# Tuning a nanobody against a bacterial cupin protein

Our target was a bacterial (S)-ureidoglycine aminohydrolase cupin domain-containing protein.

Target sequence: MPVEKIVTLEQSEPVSRTSGPKPNPKSGEPFTNNVTYFDHSSGNFKAGTWDCTAGSWEHNHPKLEFCYIVEGSVKIIEEDSGVTHVYNKGDSFVVPKGTRVTWVVEEYAKKLFVSAAHLEGL

Starting nanobody, numbered sequentially: QVQLQESGGGLVQAGGSLRLSCAASGRTDSIKIMGWFRQAPGKEREFVAAVLRKYDARYNADSVKGRFTISRDNAKNTVSLQMNSLKPEDTAVYYCAATKKFSLSESDWDYWGQGTQVTVSS

Predicted structure:
């Protein structure tokens, strides 16, 4: 088993980078960068950064996700309850697995994220 | 009301480097994003890179990721494109572009330069 080392987000070499427009947006044409700095071999724990230009989209969160807003802001609208959350620079939140939401970015947003599933054995 | 002027194009051998520059003049206060597109003969114009003016956010097309770096100087209303490890397929006319929206959609770019030729020989 290779020895895992401390990974420093935004300084260490990323595991992967993807960028492009979000498919099937609700409004606008949001364009994203997703940079994964750590991706556990189990597939159940991932950490990285994400940013996005203006637009909105619906999302059903497939994993538990911790988010910390580094820059800009996001609005999260819960589809089941209609409750609206606004998160600005310095705010953090957790989206449980299976939560159906609409994400709205009015100008720009950048976040640090951790996504996790079955945490047993980590 | 916004004029864009590119400079820095030319002929270079494969593996070489070039730095393009673009100066914006006129009523630049409304510009949200500046960036670069390119068009090779017989091909459609394609996105290369962009940088937001208000936020520290940069975007690159997958084809140039790791090789091209966009930077900006808001005080001088300029953007630059450092192009390293150039390949013959990078040969194209490079256009500076700017938009008044927080959108990278190709239809949202309001202002375009006249273009500067980059030729990469084998």
């Amino acid at each position: 088993m290779p020895v895992e080392k401390i990974v420093t987000l935004e300084q260490s070499e990323p595991v992967s980078r993807t960028s492009g427009p979000k498919p099937n947006p609700k409004s606008g044409e949001p364009f994203t960068n997703n940079v994964t700095y750590f991706d556990h071999s189990s597939g159940n724990f991932k950490a990285g950064t994400w940013d996005c230009t203006a637009g909105s989209w619906e999302h059903n969160h497939p994993k538990l996700e911790f988010c910390y807003i580094v820059e800009g802001s996001v609005k999260i609208i819960e589809e089941d309850s209609g409750v609206t959350h606004v998160y600005n620079k310095g705010d953090s939140f957790v989206v449980p697995k299976g939560t159906r939401v609409t994400w709205v970015v009015e100008e720009y947003a950048k976040k640090l994220f951790v996504s996790a599933a079955h945490l047993e054995g980590l | 009301q916004v004029q864009l002027q590119e400079s820095g194009g030319g002929l270079v051998q494969a593996g070489g480097s070039l730095r393009l520059s673009c100066a914006a003049s006129g009523r630049t206060d409304s510009i949200k994003i500046m960036g670069w597109f390119r068009q090779a003969p017989g091909k459609e114009r394609e996105f290369v890179a962009a940088v937001l003016r208000k936020y520290d956010a940069r975007y690159n097309a997958d084809s140039v990721k790791g090789r091209f770096t966009i930077s900006r100087d808001n005080a001088k209303n300029t953007v630059s494109l450092q192009m390293n490890s150039l390949k013959p397929e990078d040969t194209a006319v490079y256009y500076c572009a700017a938009t008044k929206k927080f959108s990278l959609s190709e239809s949202d770019w309001d202002y375009w330069g006249q273009g500067t030729q980059v030729t990469v020989s084998s």

Every structure and binding effect here came from computation, not experiment.

## Trial 1

We began with the nanobody's alanine 57 to threonine and leucine 104 to phenylalanine. Ala57, in CDR2, rested against target Tyr108, and Leu104, in CDR3, against target Phe31.

Computed binding went down sharply, and no reliable pose emerged. Both replacements were larger, so crowding was one possible cause.

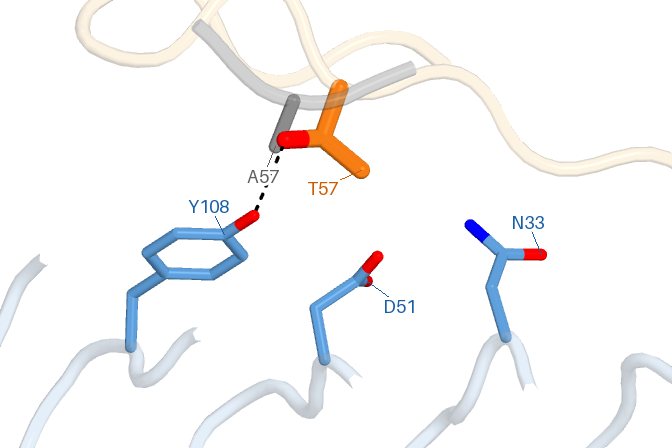
Alanine 57 to threonine near target Asn33, Asp51 and Tyr108, with the old side chain gray, the new one orange and target residues blue. Each close-up shows one of several predicted models, with close polar atoms joined by dashes; some don't hold up in repeat predictions, and the text doesn't count them.

## Trial 2

Next came alanine 57 to leucine, again beside target Tyr108, and phenylalanine 102 to tyrosine. The binder's Phe102, in CDR3, lay against target Glu107 and shared a backbone hydrogen bond with target Ala54.

The calculation strongly disfavored the pair. The binder could not be placed with confidence, perhaps because position 57 had little room to spare.

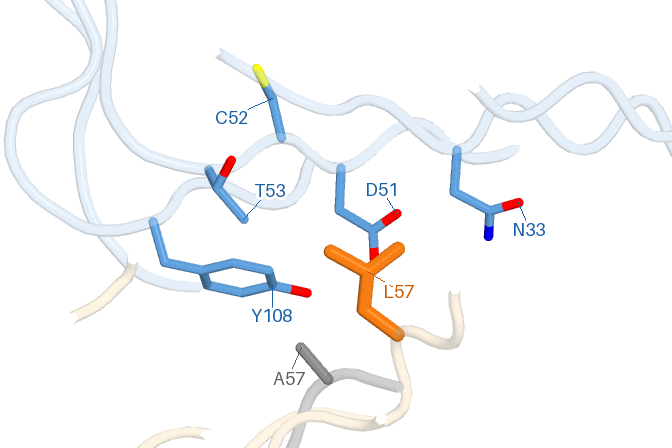
Alanine 57 to leucine beside target Asp51, Thr53 and Tyr108.

## Trial 3

Now phenylalanine 102 to tyrosine was paired with leucine 52 to tyrosine. The binder's Leu52, in CDR2, touched target Tyr108, while Phe102 met target Ala54 and Glu107.

Predicted binding was stronger, making this the current lead. Tyr52 lay against target Thr53 and Tyr108 and hydrogen-bonded to the backbone of Glu107, while Tyr102 kept its predecessor's contacts. A broad ring tipped with a hydroxyl seemed to suit position 52, though the two mutations were not tested separately.

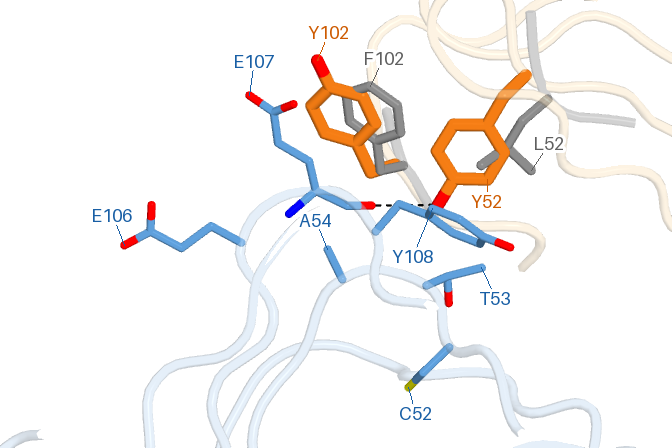
Leucine 52 to tyrosine and phenylalanine 102 to tyrosine near target Thr53, Ala54, Glu107 and Tyr108.

## Trial 4

We then tried tyrosine 52 to arginine and arginine 58 to glutamine. Tyr52 contacted target Thr53, Glu107 and Tyr108; Arg58 only grazed target Asn33.

This was predicted to be very damaging, and it left no trustworthy pose. Despite the acidic neighbor, flexible arginine may have been a poor substitute for a rigid ring.

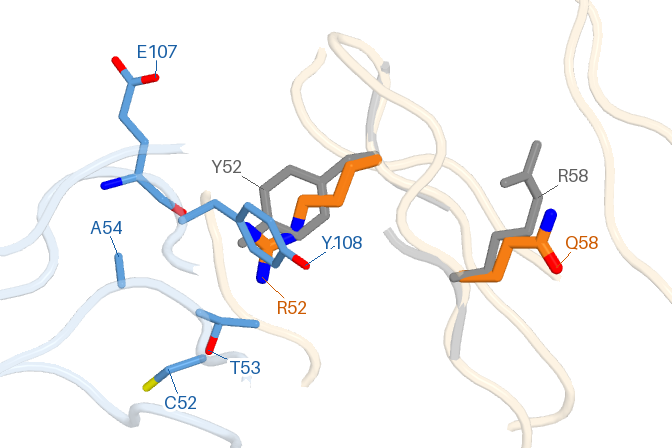
Tyrosine 52 to arginine and arginine 58 to glutamine, overlaid on the earlier pose, near target Thr53, Glu107 and Tyr108.

## Trial 5

Staying in CDR2, we had tyrosine 55 to asparagine and aspartate 56 to valine. Tyr55 leaned on target Glu71, Glu107 and Tyr108 and hydrogen-bonded to Glu107. Asp56 just brushed target Tyr108.

Computed binding fell steeply, with the binder's placement uncertain. Asparagine can donate hydrogen bonds, but it probably lacked tyrosine's reach and surface.

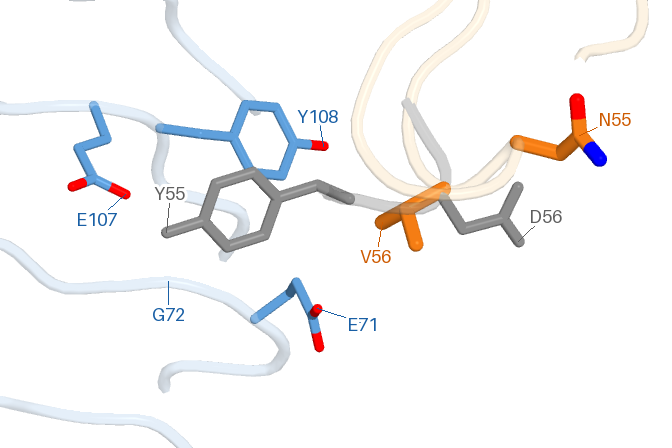
Tyrosine 55 to asparagine and aspartate 56 to valine, overlaid on the earlier pose, near target Glu71, Glu107 and Tyr108.

## Trial 6

This trial combined tyrosine 55 to threonine with tyrosine 59 to phenylalanine. Tyr55 met target Glu71, Glu107 and Tyr108, and Tyr59, also in CDR2, sat against target Phe31 and Asn33.

Predicted binding was far weaker, without a dependable pose. Losing the ring at 55 was the more drastic change, and the likelier cause.

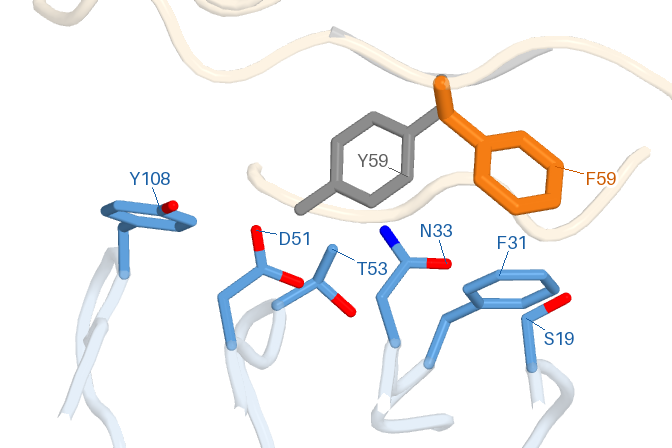
Tyrosine 59 to phenylalanine, overlaid on the earlier pose, near target Phe31, Asn33 and Asp51.

## Trial 7

What about alanine 57 to isoleucine with tyrosine 102 to isoleucine? Ala57 touched target Tyr108, and Tyr102 met target Ala54 and Glu107.

The combination was heavily disfavored by the calculation, which settled on no convincing pose. Once more, a larger residue at 57 accompanied a loss, though removing the ring at 102 could also have mattered.

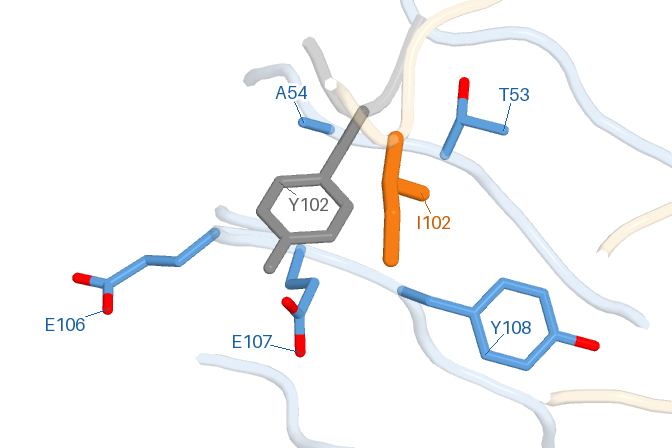
Tyrosine 102 to isoleucine beside target Ala54, Glu106 and Glu107.

## Trial 8

In CDR3 we tried tyrosine 102 to serine and serine 103 to threonine. Tyr102 contacted target Ala54 and Glu107, while Ser103 scarcely reached target Glu29.

Computed binding went down a long way. Yet Ser102 kept both contacts and added a hydrogen bond to the target's Glu107 backbone, and binder Lys32 gained a salt bridge to that glutamate. Thr103 still only skimmed Glu29. The contacts did not explain the loss; perhaps the ring's bulk mattered.

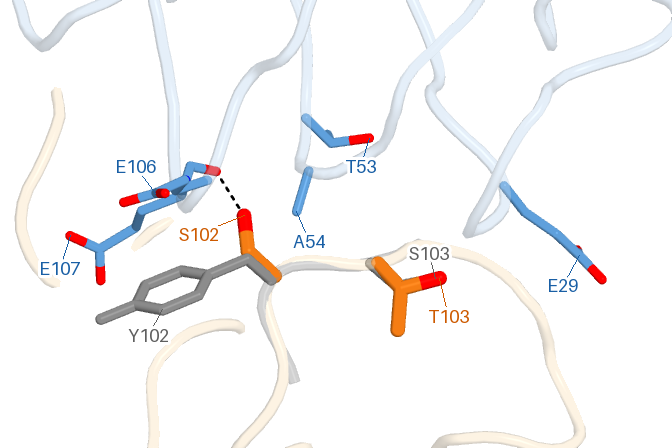
Tyrosine 102 to serine and serine 103 to threonine near target Glu29, Ala54 and Glu107.

## Trial 9

Tyrosine 59 to phenylalanine returned, now with aspartate 108 to serine. Tyr59 rested on target Phe31 and Asn33, and the binder's Asp108, in CDR3, sat near the likewise negative target Glu29.

The pair was predicted to be advantageous, and both mutations joined the current lead. Phe59 added contacts with target Asp51, Cys52, Thr53 and Tyr108, while Ser108 made no lasting contact. Binder Tyr52 now also pressed against target Glu107, and binder Arg58 and Asp62 gained hydrogen bonds to target Asn33 and Ser19, respectively. Shedding the hydroxyl may have let the ring settle closer, and removing the charge may have eased repulsion.

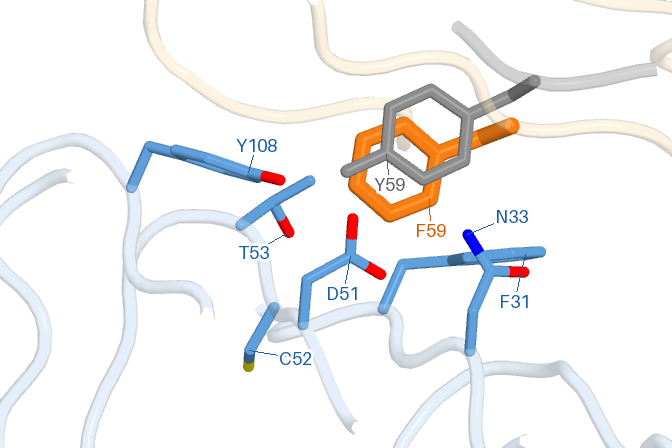
Tyrosine 59 to phenylalanine among target Phe31, Asn33, Asp51, Cys52, Thr53 and Tyr108.

## Trial 10

Then came phenylalanine 59 to tyrosine and leucine 104 to lysine. Phe59 covered the target patch around Phe31, Asp51 and Tyr108; Leu104 touched target Phe31 and Thr53.

Predicted binding was much weaker. Tyr59 only grazed target Phe31 and Thr53, Lys104 kept just Phe31, and the previous trial's gains at binder Tyr52, Arg58 and Asp62 vanished. Adding polar groups around a hydrophobic ring plausibly loosened the fit.

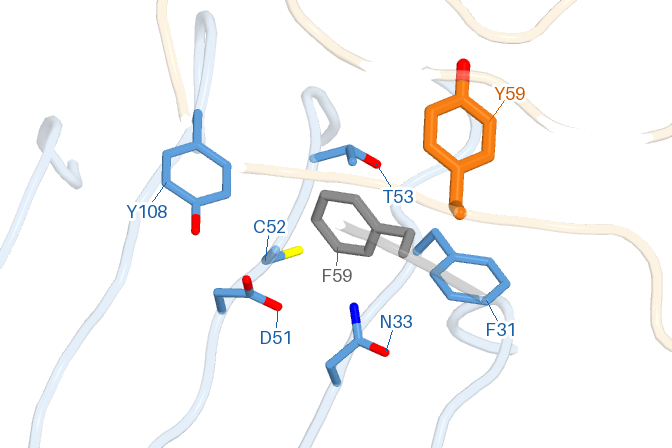
Phenylalanine 59 to tyrosine among target Phe31, Asn33, Asp51 and Thr53.

## Trial 11

Here phenylalanine 59 to tyrosine came with tyrosine 55 to asparagine. Phe59 occupied its broad patch, and Tyr55 lay on target Glu71 and Tyr108 while hydrogen-bonding to Glu107.

The calculation disfavored this by a wide margin and gave no credible pose. Each mutation had already appeared in a losing pair, so either could have contributed.

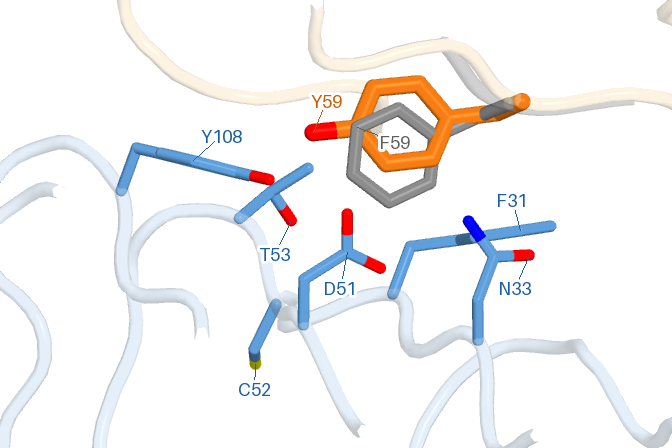
Phenylalanine 59 to tyrosine, overlaid on the earlier pose, near target Phe31, Asp51 and Tyr108.

## Trial 12

Next were tyrosine 52 to leucine and tyrosine 55 to histidine. Both tyrosines touched target Tyr108 and hydrogen-bonded to target Glu107.

Down went computed binding, and steeply. Leu52 retained only target Tyr108, and binder Leu104 lost target Thr53. His55 still touched Tyr108 and hydrogen-bonded to target Glu71 and Glu107, but those bonds apparently could not offset the lost packing.

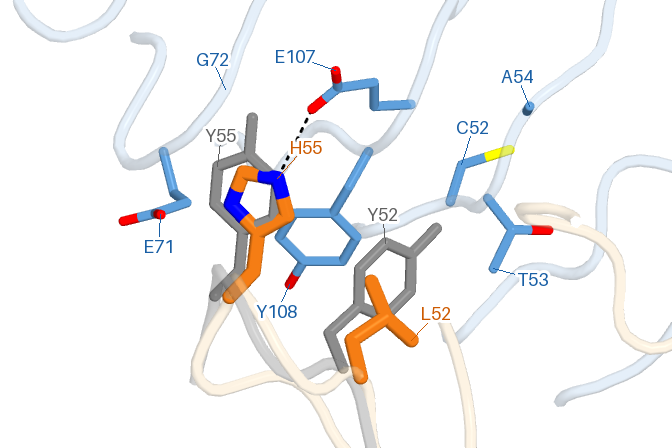
Tyrosine 52 to leucine and tyrosine 55 to histidine near target Thr53, Glu71, Glu107 and Tyr108.

## Trial 13

We turned to phenylalanine 59 to methionine and tyrosine 102 to phenylalanine. Phe59 spanned the target patch from Phe31 to Tyr108, and Tyr102 met target Ala54 and Glu107.

These mutations were predicted to be highly damaging. Met59 reached only target Phe31 and Thr53, and Phe102 kept Glu107 but lost the backbone bond to Ala54. Binder Asp62 and Leu104 also lost contacts. Hydrophobicity alone seemed insufficient at 59, where a flat ring probably fitted better.

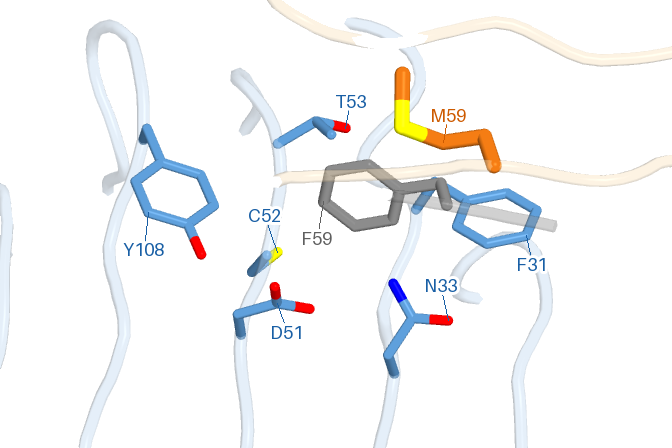
Phenylalanine 59 to methionine among target Phe31, Asp51, Thr53 and Tyr108.

## Trial 14

This CDR3 pair was leucine 104 to valine and tryptophan 109 to tyrosine. Leu104 lay against target Phe31 and Thr53; Trp109 had no persistent target contact.

Computed binding went up, and the variant became the current lead. Val104 touched only Phe31, Tyr109 made no steady contact either, and binder Ser103 gained a hydrogen bond to target Glu29. The loop may have settled differently, but the contacts offered only a partial explanation.

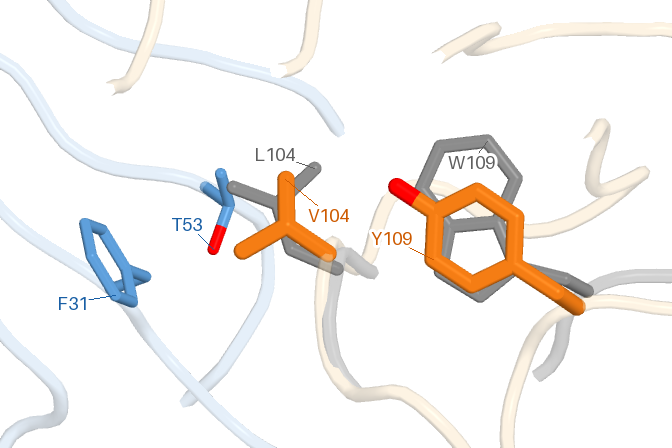
Leucine 104 to valine and tryptophan 109 to tyrosine, with target Phe31 and Thr53.

## Trial 15

Now we had tyrosine 55 to isoleucine and tyrosine 102 to alanine. Tyr55 contacted target Glu71, Glu107 and Tyr108, and Tyr102 contacted target Ala54 and Glu107.

Predicted binding was far weaker. Ile55 kept only Tyr108, while Ala102 retained both partners. Target Glu107 gained packing and a salt bridge with binder Lys32, but lost its bridge to binder Lys54 and its packing with Tyr52. The rings may have helped organize the contacts around this glutamate.

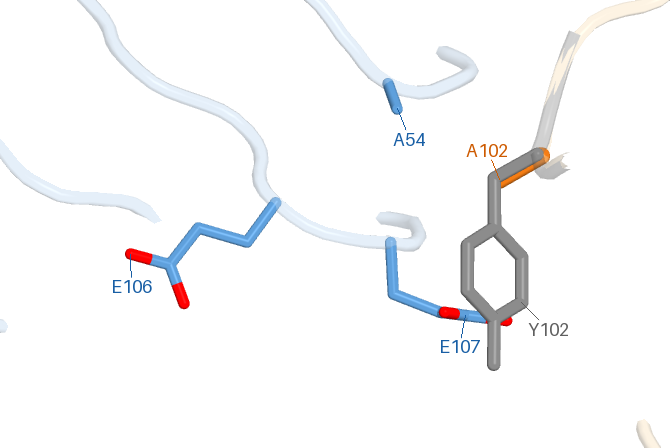
Tyrosine 102 to alanine beside target Ala54, Glu106 and Glu107.

## Trial 16

Another pairing was tyrosine 52 to serine and phenylalanine 59 to leucine. Both rings rested on target Thr53 and Tyr108, and Phe59's patch by now included target Thr32.

The calculation strongly disfavored the variant and could not position it reliably. The smaller side chains probably left too much of this surface uncovered.

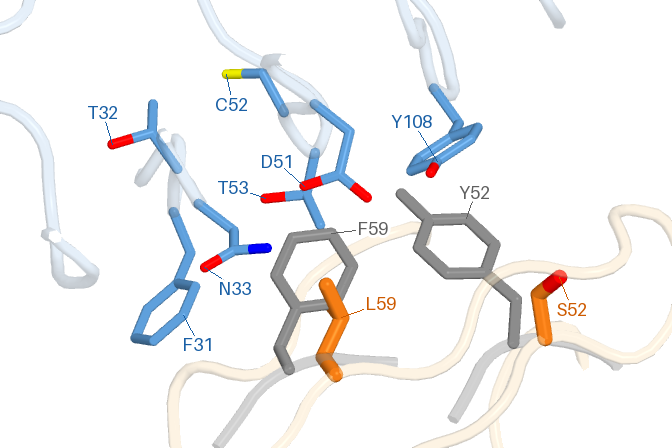
Tyrosine 52 to serine and phenylalanine 59 to leucine near target Phe31, Thr53, Glu107 and Tyr108.

## Trial 17

We then tried tyrosine 102 to arginine and serine 107 to arginine. Tyr102 met target Ala54 and Glu107, and the binder's Ser107, in CDR3, hydrogen-bonded to target Glu29.

Computed binding dropped sharply, leaving the pose unresolved. Positive charge might seem suited to glutamates, but these long side chains may have disrupted the close fit.

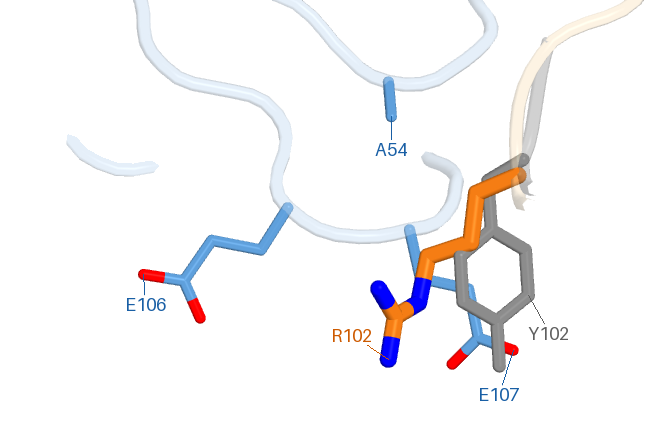
Tyrosine 102 to arginine beside target Ala54, Glu106 and Glu107.

## What this target wants

The best design came from trial 14 and carried Tyr52, Phe59, Tyr102, Val104, Ser108 and Tyr109. Its interface was confidently modelled, and its predicted binding was far stronger than the starting nanobody's.

Final sequence: QVQLQESGGGLVQAGGSLRLSCAASGRTDSIKIMGWFRQAPGKEREFVAAVYRKYDARFNADSVKGRFTISRDNAKNTVSLQMNSLKPEDTAVYYCAATKKYSVSESSYDYWGQGTQVTVSS

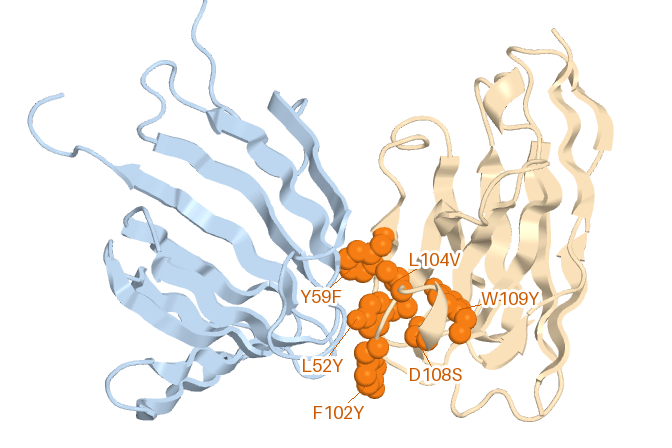
The final complex, with the target pale blue, the binder pale orange and side chains that differ from the start as orange spheres.

Mutations always came in pairs, so individual preferences remained inferences. The predictions favored an aromatic core on the binder: phenylalanine at 59 across the target strands bearing Phe31, Asn33 and Asp51, and tyrosines at 52, 55 and 102 around target Glu107. The rings at 52 and 55 offered both packing against target Tyr108 and hydrogen bonds to Glu107, while binder Lys54 supplied a salt bridge and the backbone at 102 bonded to target Ala54.

Around that core, they favored a small alanine at 57, a compact hydrophobic residue at 104 against target Phe31, and an uncharged residue at 108. Binder serines 103, 105 and 107 hydrogen-bonded to target Glu29. The framework helped too, with Phe47 on target Phe31, and Asn60, Asp62 and Lys65 bonding to target Ser19.

What the predictions argued against was enlarging position 57, trading the core rings for smaller or more flexible side chains, and adding arginines simply because the target surface was acidic.